# Substitutions in a minibinder against Immunity protein 26

The target is Immunity protein 26, from Pseudomonadota.

Target sequence: MNGARVTKNGSSRRQAPRAGDVFAIPLRARGYGFGRLLYLDGRWRLAEFFACFRKTPEFSNDILEAHRAMPVHNIVTLPIESGDWPVVARNTDVSSIDLESLKFYRGLKGARSSVELNGTSEAITEQAAANMASSMPQFPEYISDVLFEKLDELGITNAD

Starting binder sequence: RRRRYLSRAEIERELAFLRRYYNEYRREMERARDAGGDVDDDDLRYLRKFERYLERLLRRFRR

A model of the two together, with the target as the first chain:
Amino acid sequence: MNGARVTKNGSSRRQAPRAGDVFAIPLRARGYGFGRLLYLDGRWRLAEFFACFRKTPEFSNDILEAHRAMPVHNIVTLPIESGDWPVVARNTDVSSIDLESLKFYRGLKGARSSVELNGTSEAITEQAAANMASSMPQFPEYISDVLFEKLDELGITNAD
Amino acid sequence: RRRRYLSRAEIERELAFLRRYYNEYRREMERARDAGGDVDDDDLRYLRKFERYLERLLRRFRR
Repeated sequence: MNGARVTKNGSSRRQAPRAGDVFAIPLRARGYGFGRLLYLDGRWRLAEFFACFRKTPEFSNDILEAHRAMPVHNIVTLPIESGDWPVVARNTDVSSIDLESLKFYRGLKGARSSVELNGTSEAITEQAAANMASSMPQFPEYISDVLFEKLDELGITNAD
Repeated sequence: RRRRYLSRAEIERELAFLRRYYNEYRREMERARDAGGDVDDDDLRYLRKFERYLERLLRRFRR
């Protein structure tokens, strides 16, 4: 067993994804990357992704100290709920993350705006948008592919 | 391996979340076309990926 335990009264009870959850992402059948949920509401499911790669889906505090492999993304959380991306730690401290500084682009190419969590929006150039993640939720296959590519570029996809 | 089947309620919440984004994006695309603009291929590809993902979820919903 990977050490995660359900401490509530139900052995098969599910727990909704929460800010502070660290989850493991199986990558290319070679190991695991890691992400953390930062903020969730009816519109946003924001996660950060760590520049680390491990052979097993086990949490250690040095994961949280790694650089980030890619910008914060709005994501589809279904694989966290299903257990395909197992939660390996809960209640980690996200209070130091400046959520209000996050900007995402919205709109079609050529007609883009920035958007912030508080709803602030302004028209932006394509050059500015190129430095932002999309506000649209990103699907699990995309997240897995991009994360693996970033980790591979860093030379760390050979899990020890 | 330690995968869990999703409940109908979980699938329904995911569909509601995604359908809202999909409808907003599709309406933006329709407005751009109605104004005589071209929609970039990257936006079209994203929309199609969105549609395929929704279709997969709907098949698991069995309706």

Every structure and binding outcome here is a prediction from a modelled interface, not a measurement.

## Trial 1: Tyr5→Arg and Ser7→Thr

Together, Tyr5→Arg and Ser7→Thr are predicted to strengthen binding to the target. Both sit in the binder's N-terminal loop, where Tyr5 only grazes target Arg14 and Ser7 has no steady partner. Arg5 now makes a backbone hydrogen bond to Arg14, and Thr7, with its extra methyl group, packs against the same residue. The loop probably sits more snugly, though neither substitution can take the credit alone. Both are carried forward in the running best.

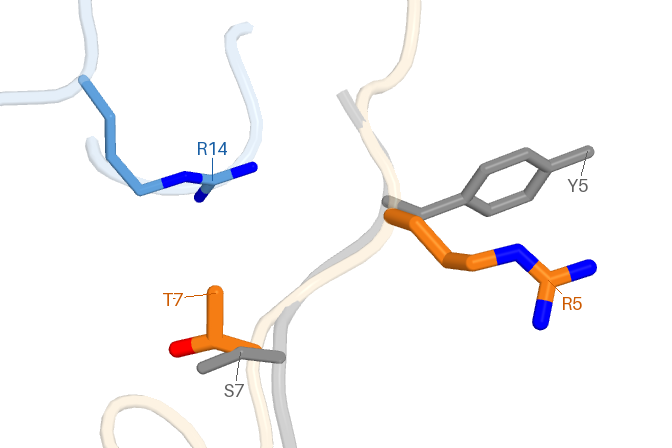
Tyr5→Arg and Ser7→Thr beside target Arg14, with old side chains in gray, new ones in orange and target residues in blue. Dashes in these pictures mark polar contacts in a single prediction; the text counts only contacts that most of the models share.

## Trial 2: Arg3→Asn and Leu57→Ala

As a variant of the running best, the design with Arg3→Asn and Leu57→Ala is a much weaker predicted binder. In the N-terminal loop, Asn3 trades a salt bridge with target Asp84 for hydrogen bonds to Asp84 and the Gly83 backbone. Position 57, in the binder's second helix, hardly reaches target Leu78 as either leucine or alanine. These contacts do not explain so large a drop, and both substitutions are discarded.

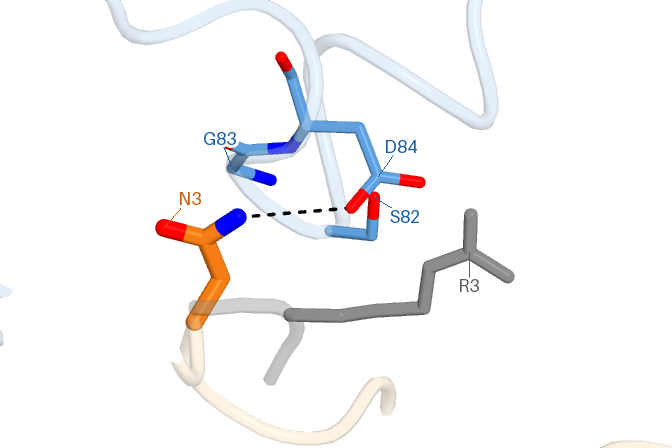
Arg3→Asn with target Ser82, Gly83 and Asp84.

## Trial 3: Glu14→Lys

With Glu14→Lys, the modelled complex seems far more loosely bound, and the binder's placement becomes too uncertain to assign new contacts. Glu14, in the binder's first helix, forms a salt bridge with target Arg45 and lies against Leu78. Reversing the charge might ease repulsion from target Glu81, but it sets a cation beside Arg45, which is probably the greater cost. Glu14 stays.

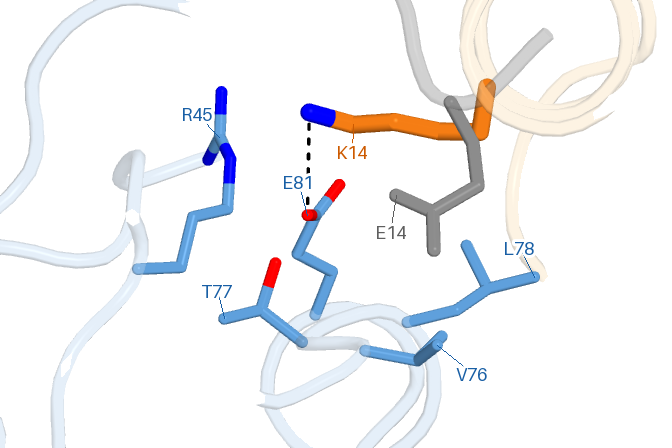
Glu14→Lys among target Arg45, Val76, Thr77, Leu78 and Glu81.

## Trial 4: Asp43→Val and Arg56→Asn

Under Asp43→Val and Arg56→Asn, both in the second helix, the interface is expected to become much weaker. Binder Asp43 hydrogen-bonds to the backbone of target Lys109 and pairs with Arg112; valine can do neither and keeps only the packing on Leu108. Asn56 loses the arginine's salt bridge to target Glu141, and binder Asp40 lets go of Lys109. The combined loss of polar contacts is a plausible cause, and the pair is rejected.

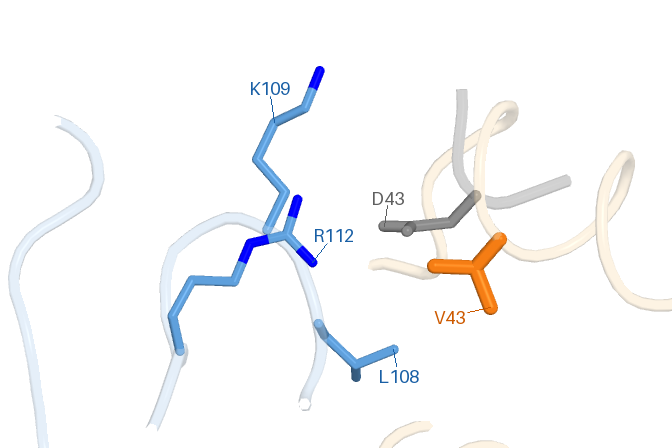
Asp43→Val with target Leu108, Lys109 and Arg112.

## Trial 5: Arg3→Lys

Predicted affinity following Arg3→Lys turns out essentially unchanged. Lysine still rests against target Asp84 but does not make the arginine's salt bridge. That ion pair therefore looks dispensable, which makes it a poor explanation for the drop in trial 2. The running best keeps Arg3.

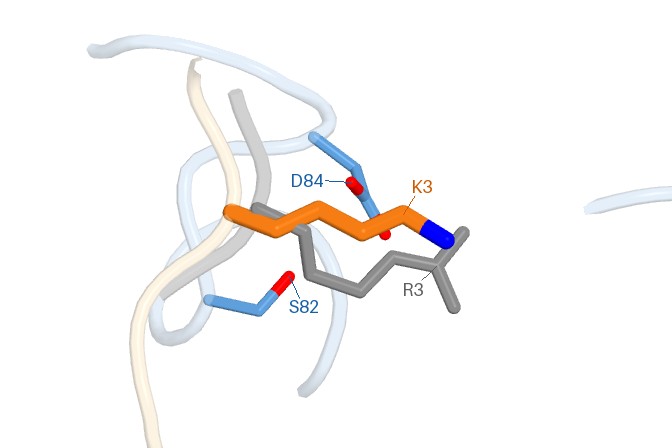
Arg3→Lys near target Ser82 and Asp84.

## Trial 6: Glu10→Asp and Phe17→Glu

For Glu10→Asp with Phe17→Glu, predicted binding moves sharply downward. Both lie in the first helix. Aspartate, one methylene shorter, loses Glu10's salt bridge with target Arg14 and its packing on Glu81. Phe17 lies across target Arg43, Arg45 and Pro137, whereas glutamate only brushes the two arginines despite its complementary charge. Lost reach and lost packing could both contribute, and neither substitution is kept.

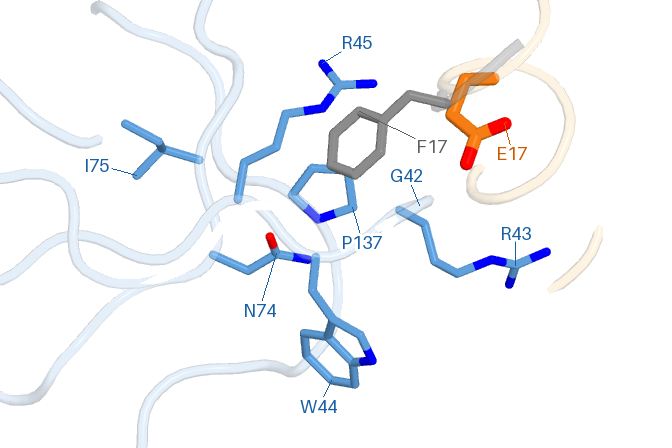
Phe17→Glu beside target Arg43, Arg45, Pro137 and their neighbours.

## Trial 7: Arg60→Glu

Arg60→Glu leaves predicted binding to the target about the same. Arg60, near the end of the second helix, only skims target Leu78, and glutamate finds no lasting partner, while binder Tyr53 and Leu57 settle against Leu78. Tolerance of a charge reversal suggests that this position is peripheral. Arg60 remains.

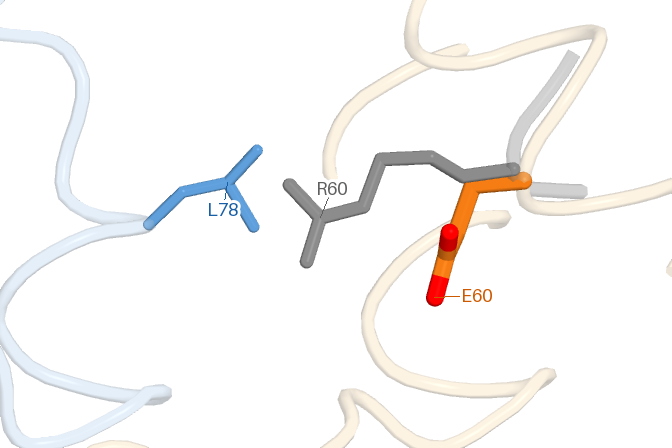
Arg60→Glu near target Leu78.

## Trial 8: Tyr25→Pro and Phe50→Leu

Compared with the running best, the variant carrying Tyr25→Pro and Phe50→Leu is predicted to bind far more weakly, and it has no reliable docked position. Tyr25, in the first helix, covers target Leu108 and Met136; Phe50, in the second, covers Met136, Pro137 and Phe139. Both rings leave this hydrophobic patch at once, and proline, lacking an amide hydrogen, may also disrupt the helix. The effects cannot be separated, and both aromatics stay.

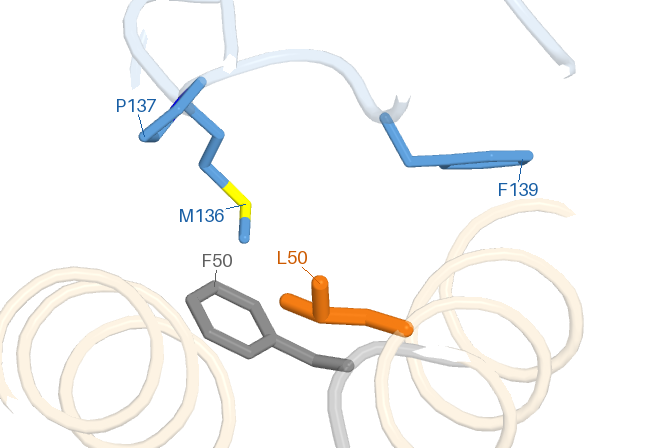
Phe50→Leu against target Met136, Pro137 and Phe139.

## Trial 9: Asp40→Val and Tyr53→Phe

With Asp40→Val and Tyr53→Phe, the complex seems much less tightly bound in the model. In the loop between the binder's helices, Val40 still touches target Lys109 but cannot form the aspartate's salt bridge. In the second helix, Phe53 keeps the tyrosine's packing on target Val76 and Phe139 but loses Pro140. Either loss could matter, and new contacts from binder Arg3 and Glu14 evidently do not compensate. The pair is dropped.

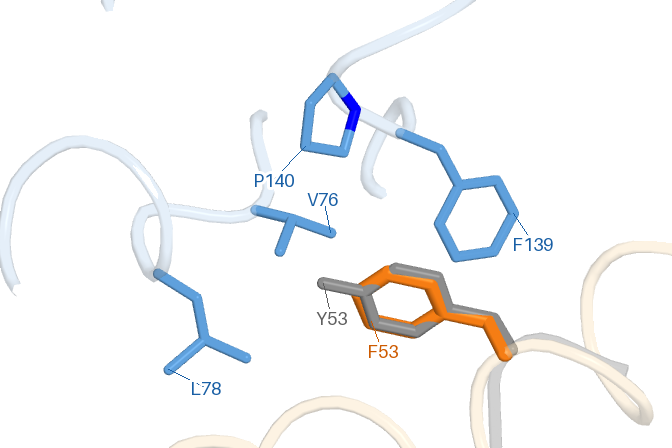
Tyr53→Phe with target Val76, Leu78, Phe139 and Pro140.

## Trial 10: Phe17→Arg

Under Phe17→Arg, the interface is predicted to become stronger. Arginine preserves the ring's packing on target Arg43, Arg45 and Pro137 and extends it to Gly42. It also hydrogen-bonds to Asn74 and to the backbones of Arg43 and Ile75, which phenylalanine cannot do. Nearby, binder Glu14 gains contacts with target Val76 and Thr77, although binder Asp43 loses its salt bridge to Arg112.

A long side chain that both packs and donates hydrogen bonds apparently outweighs the like charge of target Arg45. Arg17 joins Arg5 and Thr7 in the running best.

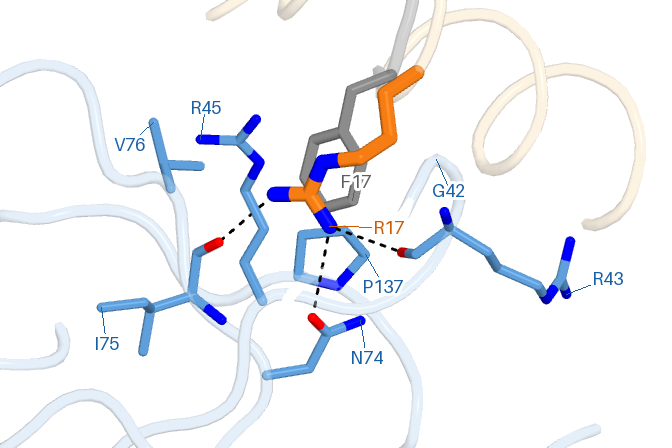
Phe17→Arg among target Gly42, Arg43, Arg45, Asn74, Ile75, Val76 and Pro137.

## Trial 11: Arg4→His

Computed affinity following Arg4→His comes out much as before. Histidine gives up a hydrogen bond to the backbone of target Glu81, but avoids the like-charge pairing with target Arg14 and packs on both that residue and target Arg13. The main-chain hydrogen bond with target Ser82 survives, so the backbone may matter more here than the side chain. Arg4 is retained.

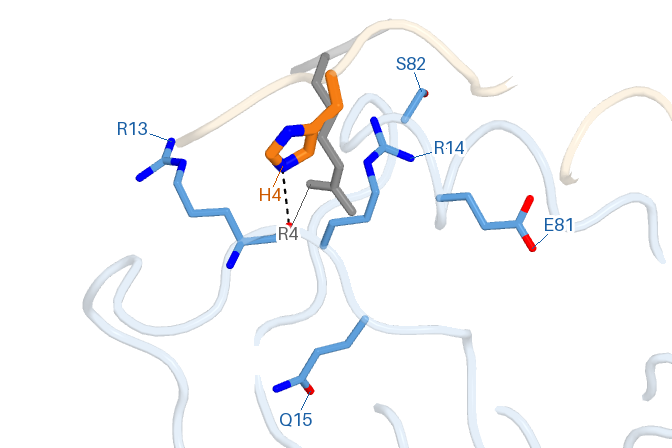
Arg4→His with target Arg13, Arg14, Gln15, Glu81 and Ser82.

## Trial 12: Asp41→Pro

For Asp41→Pro, predicted binding moves in neither direction. Neither residue makes a persistent contact with the target. Position 41 begins the second helix, where proline is generally easy to accommodate because its nitrogen is not needed for a helical hydrogen bond. The running best is unchanged.

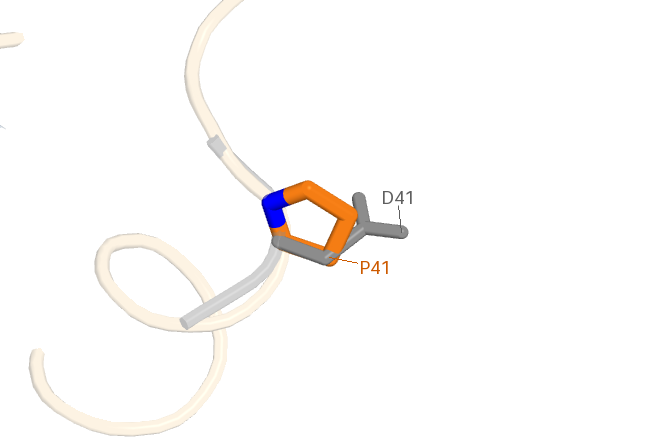
Asp41→Pro, with no target residue close enough to be drawn.

## Trial 13: Arg3→Ser and Arg17→Trp

Arg3→Ser and Arg17→Trp together make little difference to predicted binding. Ser3 replaces the salt bridge to target Asp84 with a hydrogen bond, while binder Arg5 and Thr7 lose their contacts with target Arg14. Trp17 lacks the arginine's bonds to target Asn74 and Ile75, but still hydrogen-bonds to the Arg43 backbone and packs on Arg45, Val76 and Pro137. Bulk plus a donor may thus serve at position 17 without a positive charge, though the paired substitution leaves that uncertain. Neither is adopted.

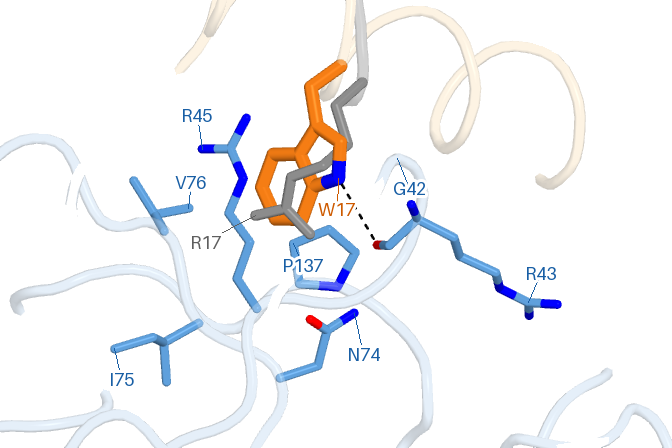
Arg17→Trp beside target Arg43, Arg45, Val76, Pro137 and surrounding residues.

## Trial 14: Tyr21→Met and Phe50→Gln

Set against the running best, the design with Tyr21→Met and Phe50→Gln is a far weaker binder in the prediction. Tyr21, in the first helix, hydrogen-bonds to target Asn74 and the Arg43 backbone while packing on Arg43, Met136 and Pro137. Methionine loses both bonds and the Met136 contact. Gln50 still touches target Phe139 and gains a bond to the Pro137 backbone, but it too leaves Met136. As in trial 8, removing two rings from around Met136 accompanies a large drop, with neither isolated. Both substitutions are rejected.

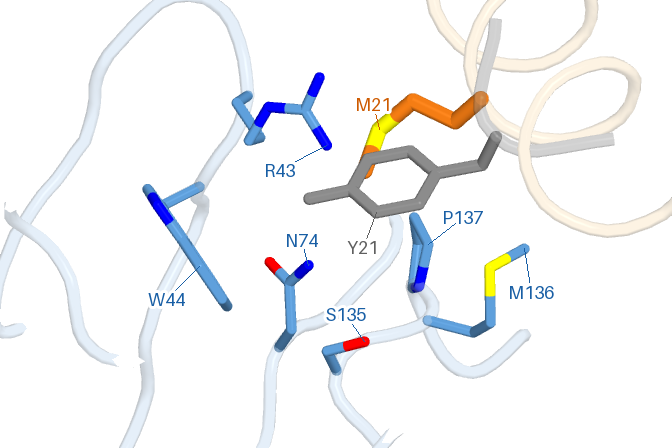
Tyr21→Met with target Arg43, Trp44, Asn74, Ser135, Met136 and Pro137.

## Trial 15: Arg20→Leu

With Arg20→Leu, the modelled complex seems about as tightly bound as before. Arg20, in the first helix, donates a hydrogen bond to the backbone of target Gly42, whereas leucine makes only glancing contact with target Arg43. The bond appears to add little, perhaps because water can replace it. Arg20 stays.

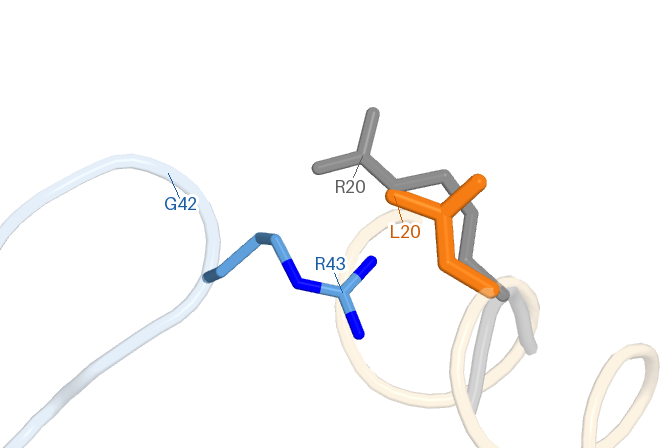
Arg20→Leu near target Gly42 and Arg43.

## Trial 16: Met29→Ile

Under Met29→Ile, the interface is expected to become neither stronger nor weaker. Met29, late in the first helix, scarcely meets target Leu108, and isoleucine packs against it. The chemistry suits, but binder Tyr25 and Asp43 already touch that leucine, so there may be little left to gain. Met29 is kept.

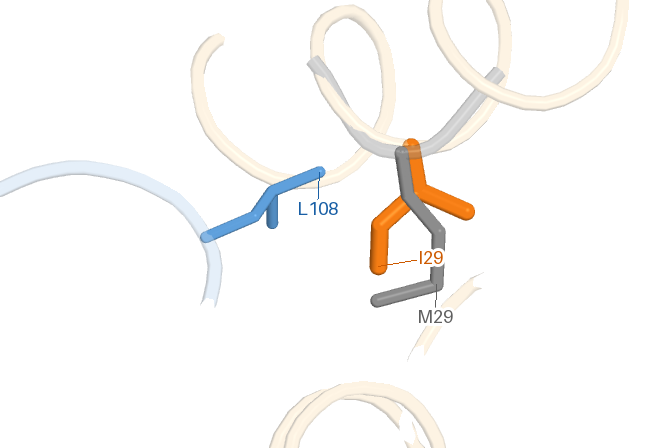
Met29→Ile beside target Leu108.

## Trial 17: Arg17→Glu

Predicted affinity following Arg17→Glu turns out far lower. Glutamate forms a salt bridge with target Arg45, but forfeits the arginine's packing and its hydrogen bonds to target Arg43, Asn74 and Ile75. A carboxylate cannot donate to backbone carbonyls, and it offers Pro137 little nonpolar surface. Contacts in the binder's N-terminal loop also fall away. With this substitution now isolated, filling the site looks more important than matching the neighbouring charge. Arg17 remains.

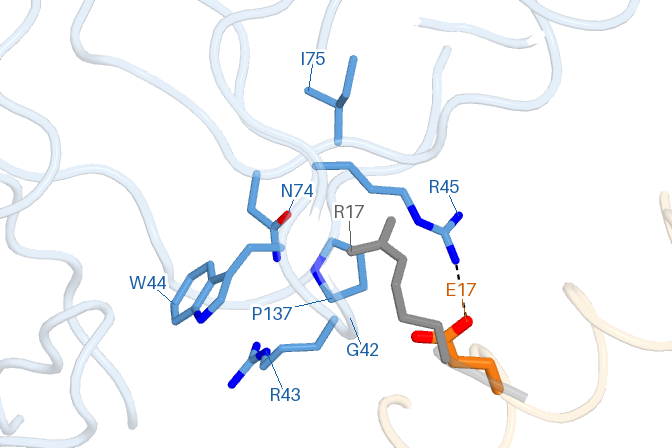
Arg17→Glu among target Gly42, Arg43, Trp44, Arg45, Asn74, Ile75 and Pro137.

## Trial 18: Asp42→Glu

For Asp42→Glu, the predicted trend in binding is flat. Binder Asp42, early in the second helix, hardly contacts target Lys109, and the longer glutamate reaches it to form a salt bridge. That lysine already pairs with binder Asp40 in the running best, so another acid may be redundant. The substitution is not carried forward.

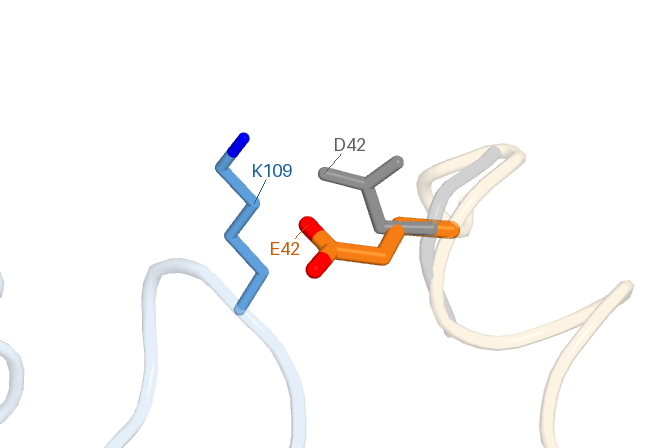
Asp42→Glu with target Lys109.

## Trial 19: Leu6→Asn and Thr7→Pro

Leu6→Asn and Thr7→Pro leave predicted binding roughly where it was. Asn6 abandons the leucine's packing on target Leu78, Glu81 and Ser82, and the main-chain hydrogen bonds from binder Arg4 and Arg5 are lost. Pro7, however, keeps the contact with target Arg14 and adds Glu81, while binder Ile11 moves onto Leu78. The loop seems able to exchange one set of contacts for another. Neither substitution is taken up.

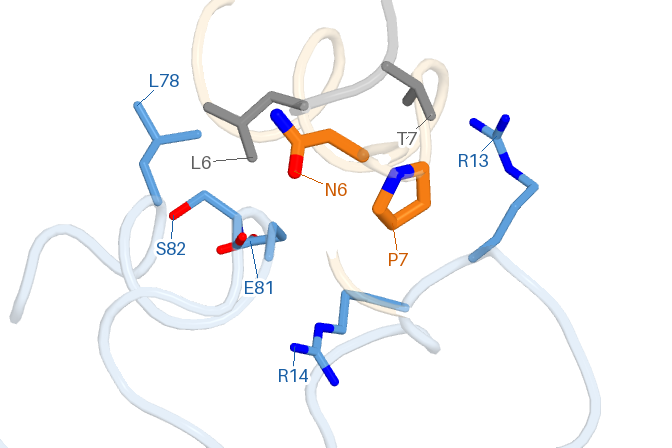
Leu6→Asn and Thr7→Pro with target Arg13, Arg14, Leu78, Glu81 and Ser82.

## The overall best design

The best design comes from trial 10 and carries Tyr5→Arg, Ser7→Thr and Phe17→Arg. It is predicted to bind far more strongly than the starting design, with a confidently modelled interface.

Final binder sequence: RRRRRLTRAEIERELARLRRYYNEYRREMERARDAGGDVDDDDLRYLRKFERYLERLLRRFRR

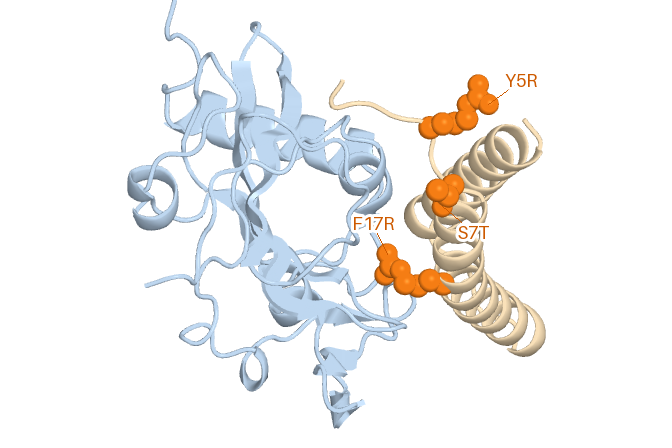
The whole final complex, with the target in pale blue, the binder in pale orange and side chains that differ from the start as orange spheres.

## What this target wants from a binder

The clearest predicted preferences lie in the binder's first helix. Position 14 favors glutamate, paired with target Arg45. Position 17 favors a large side chain that packs on target Pro137 and donates a hydrogen bond to the Arg43 backbone: arginine improves on phenylalanine, and tryptophan appears comparable to arginine in a double substitution.

The predictions also favor keeping binder Tyr21, Tyr25, Phe50 and Tyr53 over the hydrophobic surface formed by target Val76, Leu108, Met136, Pro137, Phe139 and Pro140. Around it, they favor the acids at binder positions 40 and 43 beside target Lys109, and Glu10 opposite target Arg14. All of this evidence comes from paired substitutions, so the individual contributions remain uncertain.

In the N-terminal loop, Arg5 and Thr7 are favored jointly, though the loop tolerates several alternatives. Binder positions 20, 29, 41, 42 and 60 accept the substitutions tried without a predicted gain. The changes the predictions argue against are lysine at 14, glutamate at 17 and thinning the aromatic cover on target Met136. On this arginine-rich surface, they favor packing and well-placed hydrogen bonds over simply adding acidic residues.